User: The target is a (2Fe-2S)-binding protein from a Deltaproteobacteria bacterium: MPVRFHFPDGQECEVESYSQLNLLAHAQIAERSVQSRCGGHRECGTCRVRIESGKVNEPSAEELELLHRAGAAPGMRLACQVFPESADPAGQPVVVRVPGEKFVDARGKSRR

The starting nanobody, numbered sequentially, is: QVQLVESGGGSVQAGGSLRLSCAASGVTFRIVAVGWFRQAPGKQREFVAAIIVRGGSTYYADSVKGRFTITRDNAKNTMYLQMDSLKPEDTAVYYCNAAFKRPSGRTANYWGQGTQVTVSS

Backbone model:
Amino acid sequence: MPVRFHFPDGQECEVESYSQLNLLAHAQIAERSVQSRCGGHRECGTCRVRIESGKVNEPSAEELELLHRAGAAPGMRLACQVFPESADPAGQPVVVRVPGEKFVDARGKSRR
Amino acid sequence: QVQLVESGGGSVQAGGSLRLSCAASGVTFRIVAVGWFRQAPGKQREFVAAIIVRGGSTYYADSVKGRFTITRDNAKNTMYLQMDSLKPEDTAVYYCNAAFKRPSGRTANYWGQGTQVTVSS
């Protein structure tokens, strides 16, 4: 099953999914950037993406709380917490839209 | 034509160690990720470990975390899986996989033929 990314510069990339890798890892495989201040540890809230289609895991309560605290728009997900599911053997893509907006680290800590 | 060749499989007793190698040849596109998968008889193929070339991030299945280590040698286009504290449930055919980036920006995955690992109690 492919993961298809739509980046804000208009580029589209497809990556064959690995079942236990999150969307940050898939973007890295595509050699594209998705912002993540904490490096994918569900701490900063900056790796926001939109799932346009395809089956993925439901968000945990912890992901929802961080999205809310970060002021994320409805329907957004944290790419580090999204894992493409292989529940559709027909291989329908998981379609991901990467926003162009830079997000503020919800932790409030200084960068080093 | 890209070919992936696994080696290092064999038989060991529980608690033992093996090191698998995966060598890539015929590479005309850039490798962007490499990984190991395994399949036991009568079961579906499962993910074991991966390393992403850019940045060097590693990922492991929960069942192997702390016991298996994936590494890569850039100079030789070779990937390794160090398997320690082996258990009978690790018995499987192990396949390497590499993702290549085509000029179009799409990736394609290629599979090796597999190497047998047998862990006896």

Expert: All structures here, and all verdicts on whether a mutation helps, harms or preserves binding, are computed rather than measured.

User: What does R30Y do? The nanobody's Arg30, in CDR1, forms a salt bridge with target Glu31.

Expert: The mutant is predicted to bind far more weakly, and its placement is uncertain. Tyrosine probably cannot replace the charge pairing.

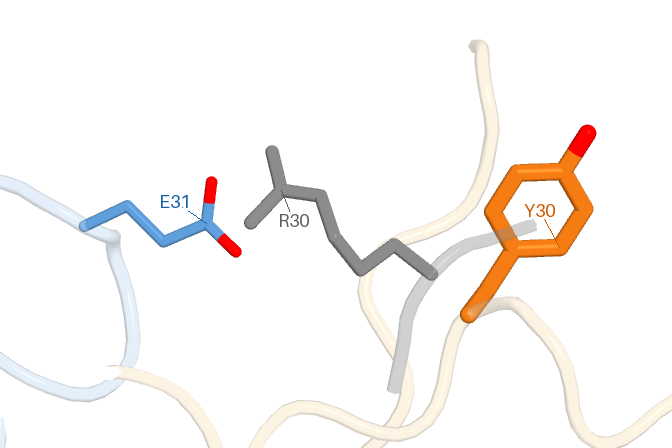
R30Y beside target Glu31, with the old side chain gray, the new one orange and target residues blue. In every panel, a dashed line is a polar contact in that particular model; the text follows the consensus of the predictions, so the two can differ.

User: And I52L? Ile52, in CDR2, rests against the target's helical Ala25, Gln28 and Ile29.

Expert: It ranks far worse, with no reliable binding mode. Leucine is similarly hydrophobic but branches differently, so shape likely matters.

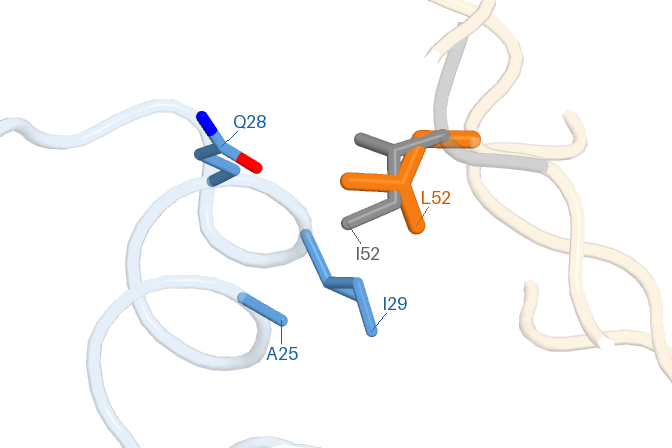
I52L with target Ala25, Gln28 and Ile29.

User: What about A99L in CDR3? Ala99 only grazes target Tyr18 and Ile29.

Expert: This is predicted to destabilize the complex. Leucine settles against Ile29, a contact that does not explain the loss.

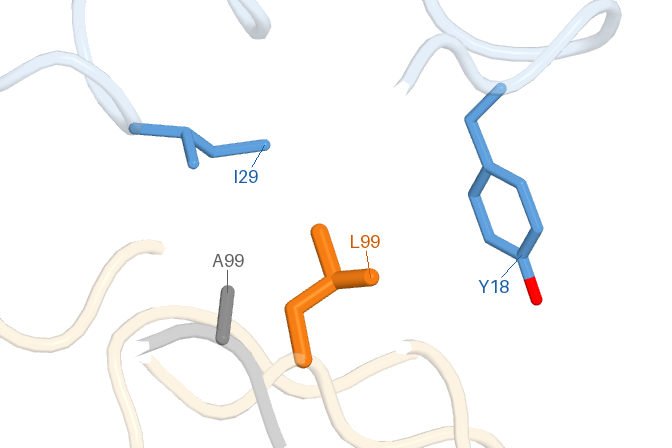
A99L with target Tyr18 and Ile29.

User: Consider A33G/Y59L/N109S. Ala33 touches target Ile29, Tyr59 covers Leu21 and Ala25 and hydrogen-bonds to Gln28, and Asn109 hydrogen-bonds to Glu16.

Expert: Predicted binding is much weaker and the arrangement unclear. Every side chain shrinks, probably costing contact, but none can be blamed individually.

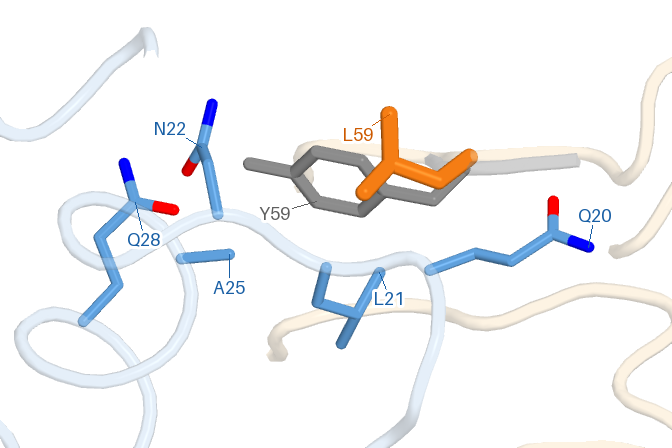
Y59L overlaid on the reference pose, near target Leu21, Ala25 and Gln28.

User: How does T107D fare? Thr107, in CDR3, lightly brushes target Glu14, Val15, Glu16 and Ile29.

Expert: It ranks far worse and cannot be placed reliably. The neighbouring glutamates likely repel aspartate.

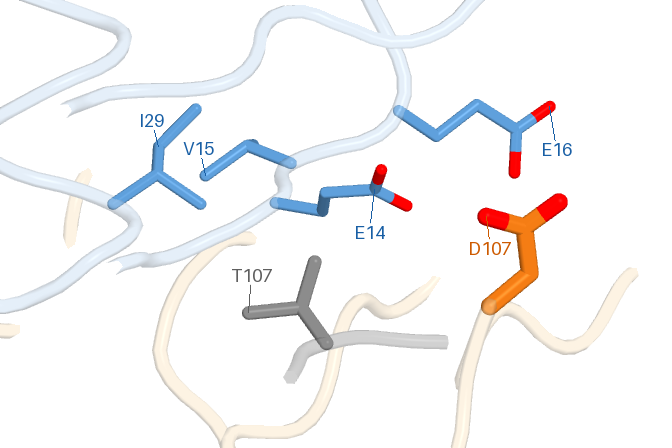
T107D overlaid on the reference pose, near target Glu14, Val15, Glu16 and Ile29.

User: And A33L/K101R/T107V? Ala33 meets target Ile29, Lys101 forms a salt bridge with Glu31, and Thr107 skims Glu14 through Glu16.

Expert: The mutant is predicted to bind more weakly. Its pose is doubtful, leaving the cause unresolved.

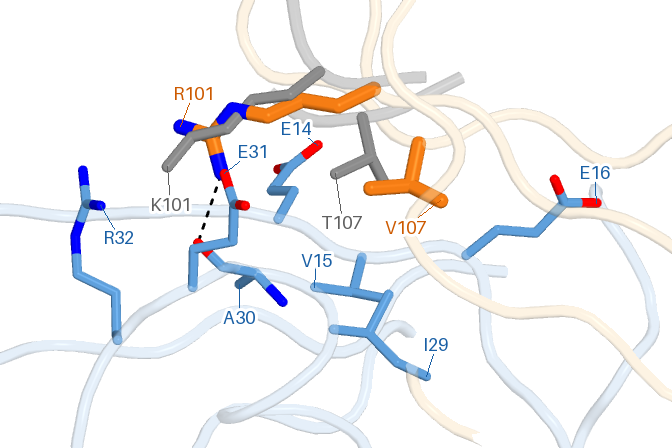
T107V and K101R with target Glu14, Glu16 and Glu31.

User: What if K101E reverses the charge facing target Glu31?

Expert: That is predicted to destabilize the complex severely, with no dependable pose. Facing carboxylates probably repel each other.

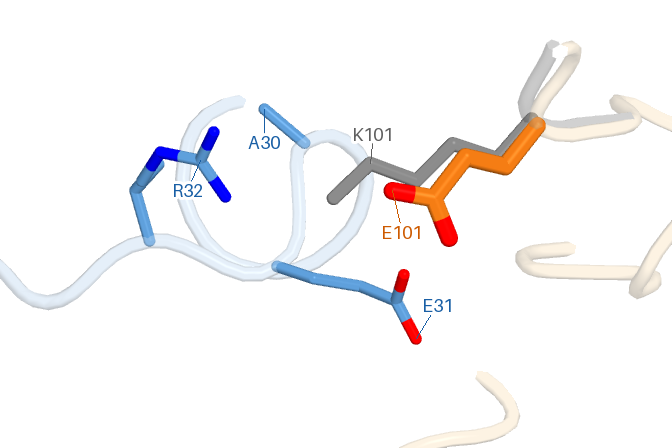
K101E overlaid on the reference pose, near target Ala30, Glu31 and Arg32.

User: Take R30E/Y59M/T107K. Arg30 pairs with target Glu31, Tyr59 contacts Leu21, Ala25 and Gln28, and Thr107 lies by Glu14 and Glu16.

Expert: It ranks far worse, and its geometry is uncertain. Repulsion between the new Glu30 and target Glu31 is plausible, though the other mutations may contribute.

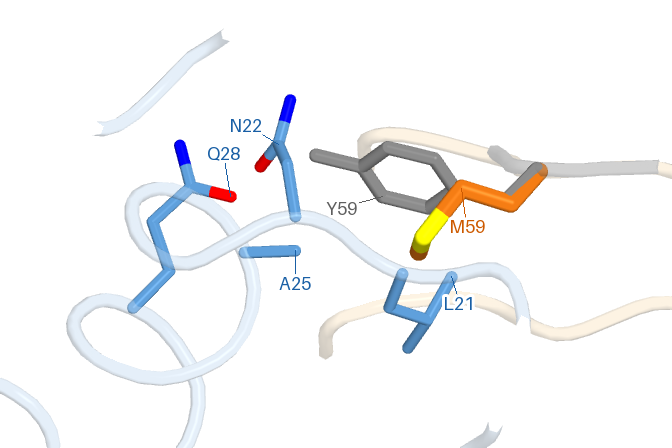
Y59M overlaid on the reference pose, near target Leu21, Ala25 and Gln28.

User: What about I52D, where isoleucine meets target Ala25, Gln28 and Ile29?

Expert: Much weaker binding is predicted, without a trustworthy pose. A charge likely suits this largely nonpolar patch poorly, and even leucine does not fit in for isoleucine.

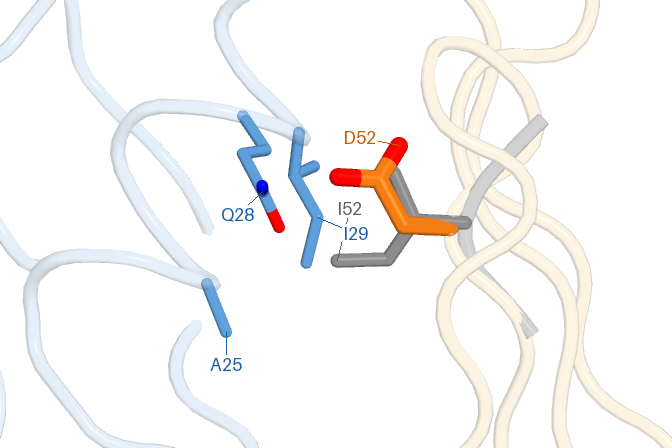
I52D overlaid on the reference pose, near target Ala25, Gln28 and Ile29.

User: And V32T/A33F/G105L? Val32 grazes target Ile29 and Glu31, Ala33 touches Ile29, and Gly105 has no lasting contact.

Expert: This mutant is predicted to bind more tightly and becomes the reference. Thr32 hydrogen-bonds to the target's Ile29 backbone and touches Glu31, while Phe33 spans Tyr18, Leu21 and Ile29. Leu105 lies against Glu12 and Cys13 and forms a backbone hydrogen bond with Glu14. Asn109 gains a hydrogen bond to Tyr18, and Tyr59 loses its bond to Gln28. Fuller coverage probably helps, but the credit cannot be divided.

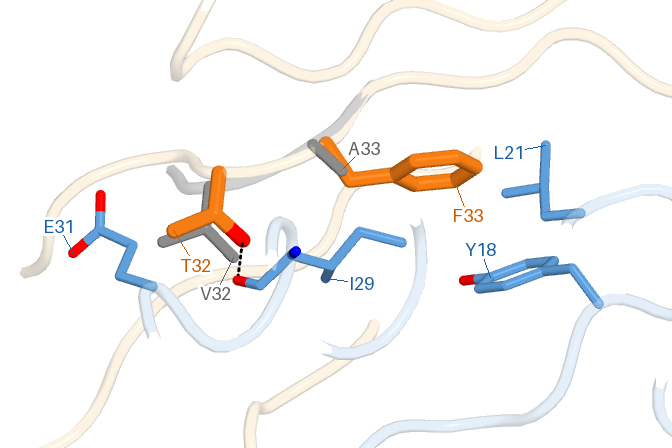
A33F and V32T with target Tyr18, Leu21, Ile29 and Glu31.

User: What does A99L do in this reference, where Ala99 just brushes target Ile29?

Expert: It ranks worse. Leucine reaches target Glu16 and Tyr18, but Phe33 loses Leu21, and Asn109 loses its packing against Glu16 and its bond to Tyr18. The added bulk may displace its neighbours.

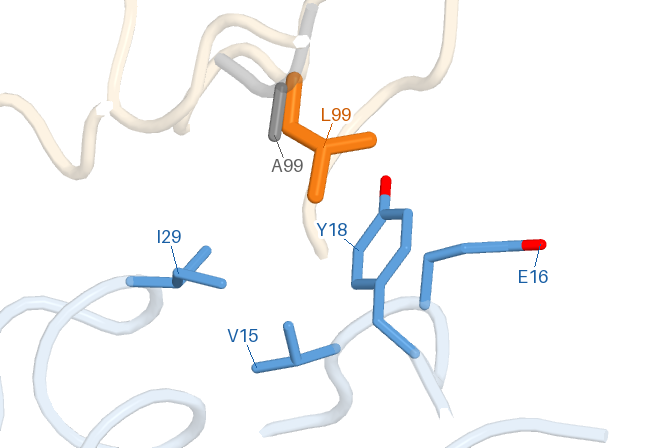
A99L with target Val15, Glu16, Tyr18 and Ile29.

User: Consider T32F/F33L/Y59F. Thr32 bonds to the target's Ile29 backbone, Phe33 covers Tyr18, Leu21 and Ile29, and Tyr59 touches Leu21.

Expert: The complex is predicted to be greatly destabilized, and its structure is unclear. Losing threonine's hydroxyl and the ring at 33 could both matter.

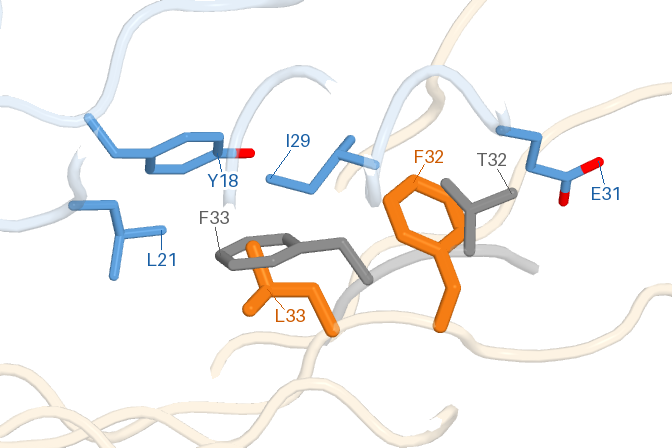
F33L and T32F with target Tyr18, Leu21, Ile29 and Glu31.

User: And R30H/R54L/L105Y? Arg30 pairs with target Glu31, Arg54 bonds to that residue's backbone, and Leu105 lies against Glu12 and Cys13.

Expert: Predicted binding is about the same, so the reference stays. His30 hydrogen-bonds to Glu31, Leu54 leans on it, and Tyr105 touches Glu12 and Cys13. These contacts may compensate for the lost ones.

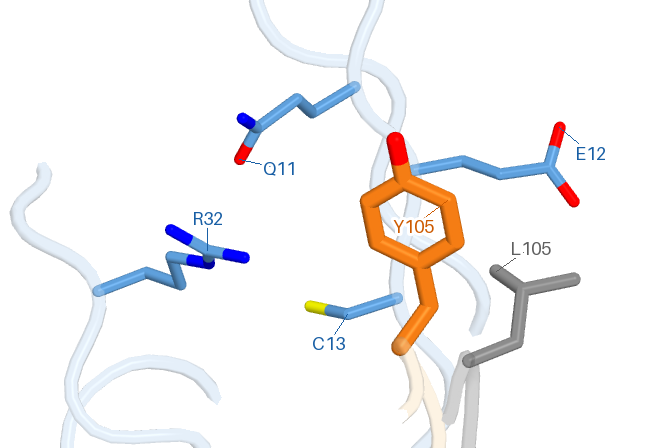
L105Y with target Gln11, Glu12, Cys13 and Arg32.

User: What about K101L? Lys101 now hydrogen-bonds to the target's Ala30 backbone and sits near its Arg32.

Expert: It ranks better and becomes the reference. Leucine nestles against target Ala30 and Glu31. Leu105 trades Glu12 for Gln11 and Arg32, and Thr107 gains Val15. A neutral side chain probably avoids both lysine's repulsion from Arg32 and glutamate's from Glu31.

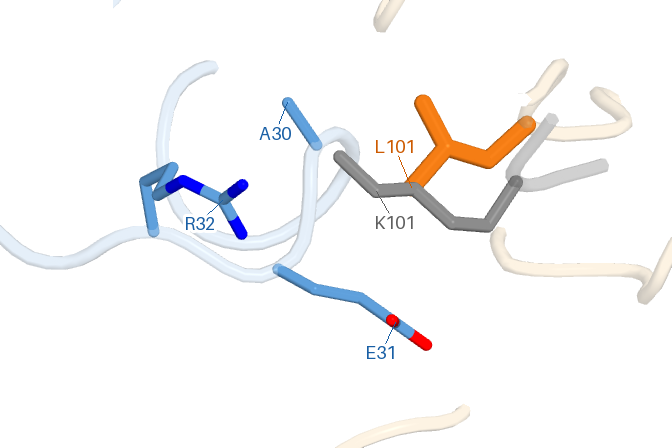
K101L with target Ala30, Glu31 and Arg32.

User: How does R30A/Y59F/L101H fare? Arg30 pairs with target Glu31, Tyr59 covers Leu21 and Ala25, and Leu101 touches Ala30 and Glu31.

Expert: It is predicted to bind far more weakly. Phe59 keeps its contacts, but the new Ala30 disengages and His101 hardly reaches the target. Arg54 and Leu105 also lose packing. A looser hold around Glu31 is the likely cause.

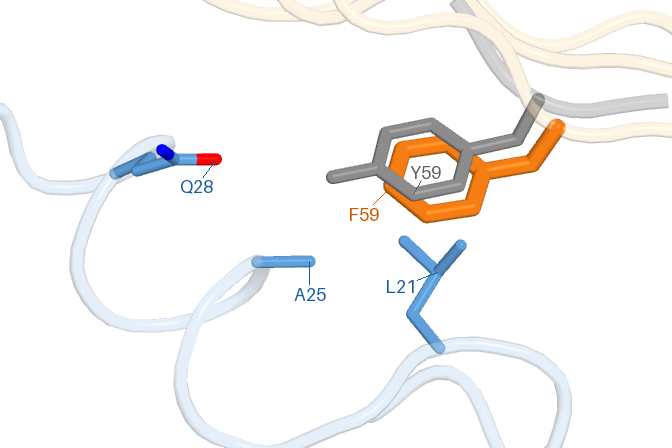
Y59F with target Leu21, Ala25 and Gln28.

User: And L105G? Leu105 touches target Gln11, Cys13 and Arg32, and its backbone bonds to Glu14.

Expert: The ranking is essentially unchanged, and the reference keeps leucine. Glycine preserves the backbone bond, although the side-chain contacts vanish and Tyr59 loses Ala25. The side chain at 105 apparently contributes little.

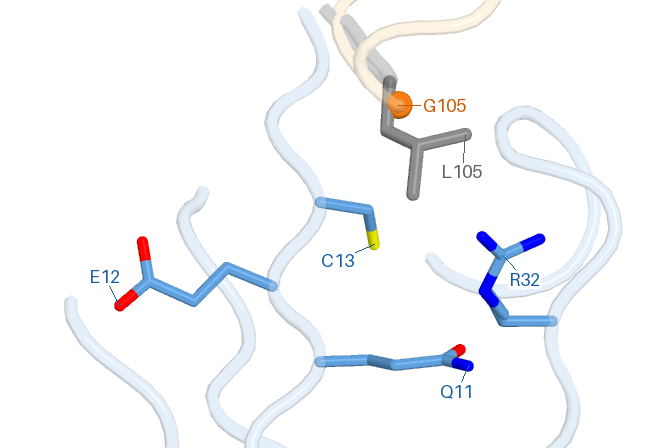
L105G with target Gln11, Glu12, Cys13 and Arg32.

User: What does A99L do here, with Ala99 grazing target Tyr18 and Ile29?

Expert: Here it is predicted to stabilize the complex and is carried forward. Leucine contacts target Glu16 and Tyr18, while Thr32 loses Glu31, Tyr59 loses Ala25 and Asn109 loses its bond to Tyr18. Only K101L separates this from the previous A99L mutant, so Leu101 may help the loop accommodate the bulk, though the contacts do not show how.

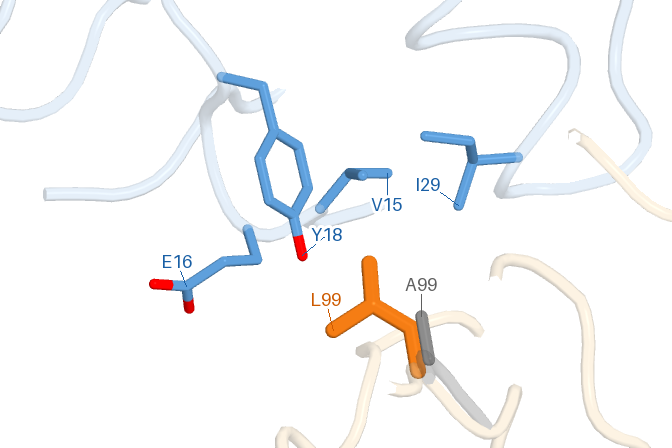
A99L with target Val15, Glu16, Tyr18 and Ile29.

User: Which design ranks best overall?

Expert: The one carrying V32T/A33F/A99L/K101L/G105L, which ranks far better than the start and has a confidently predicted interface: QVQLVESGGGSVQAGGSLRLSCAASGVTFRITFVGWFRQAPGKQREFVAAIIVRGGSTYYADSVKGRFTITRDNAKNTMYLQMDSLKPEDTAVYYCNALFLRPSLRTANYWGQGTQVTVSS

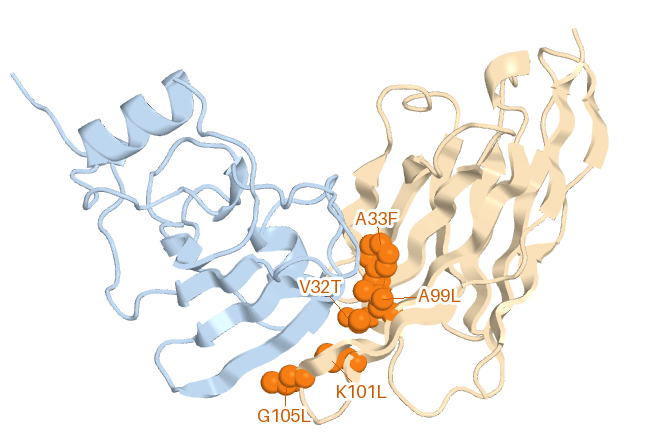
The final complex, with the target pale blue, the nanobody pale orange and side chains that differ from the start as orange spheres.

User: What does this target want from a binder?

Expert: The predictions favor hydrophobic coverage of target Tyr18, Leu21 and the Ala25 to Ile29 helix. On the nanobody, that means isoleucine at 52, supported by Phe37, Phe47 and Tyr59. Phe33 and Thr32, whose hydroxyl can reach the target backbone, are favored together, though neither is assessed alone.

Around target Glu31, they favor arginine at 30, with histidine tolerated in one combination, and leucine at 101. Arg54 also engages Glu31 but appears replaceable. Along the target's Glu14 to Glu16 strand, Arg106 supplies a salt bridge, Thr107 and Asn109 supply hydrogen bonds, and position 105 seems to matter mainly for its backbone. Leucine at 99 is favored only alongside Leu101.

The predictions argue against acidic residues at 52, 101 and 107, tyrosine at 30, and even the conservative change to leucine at 52.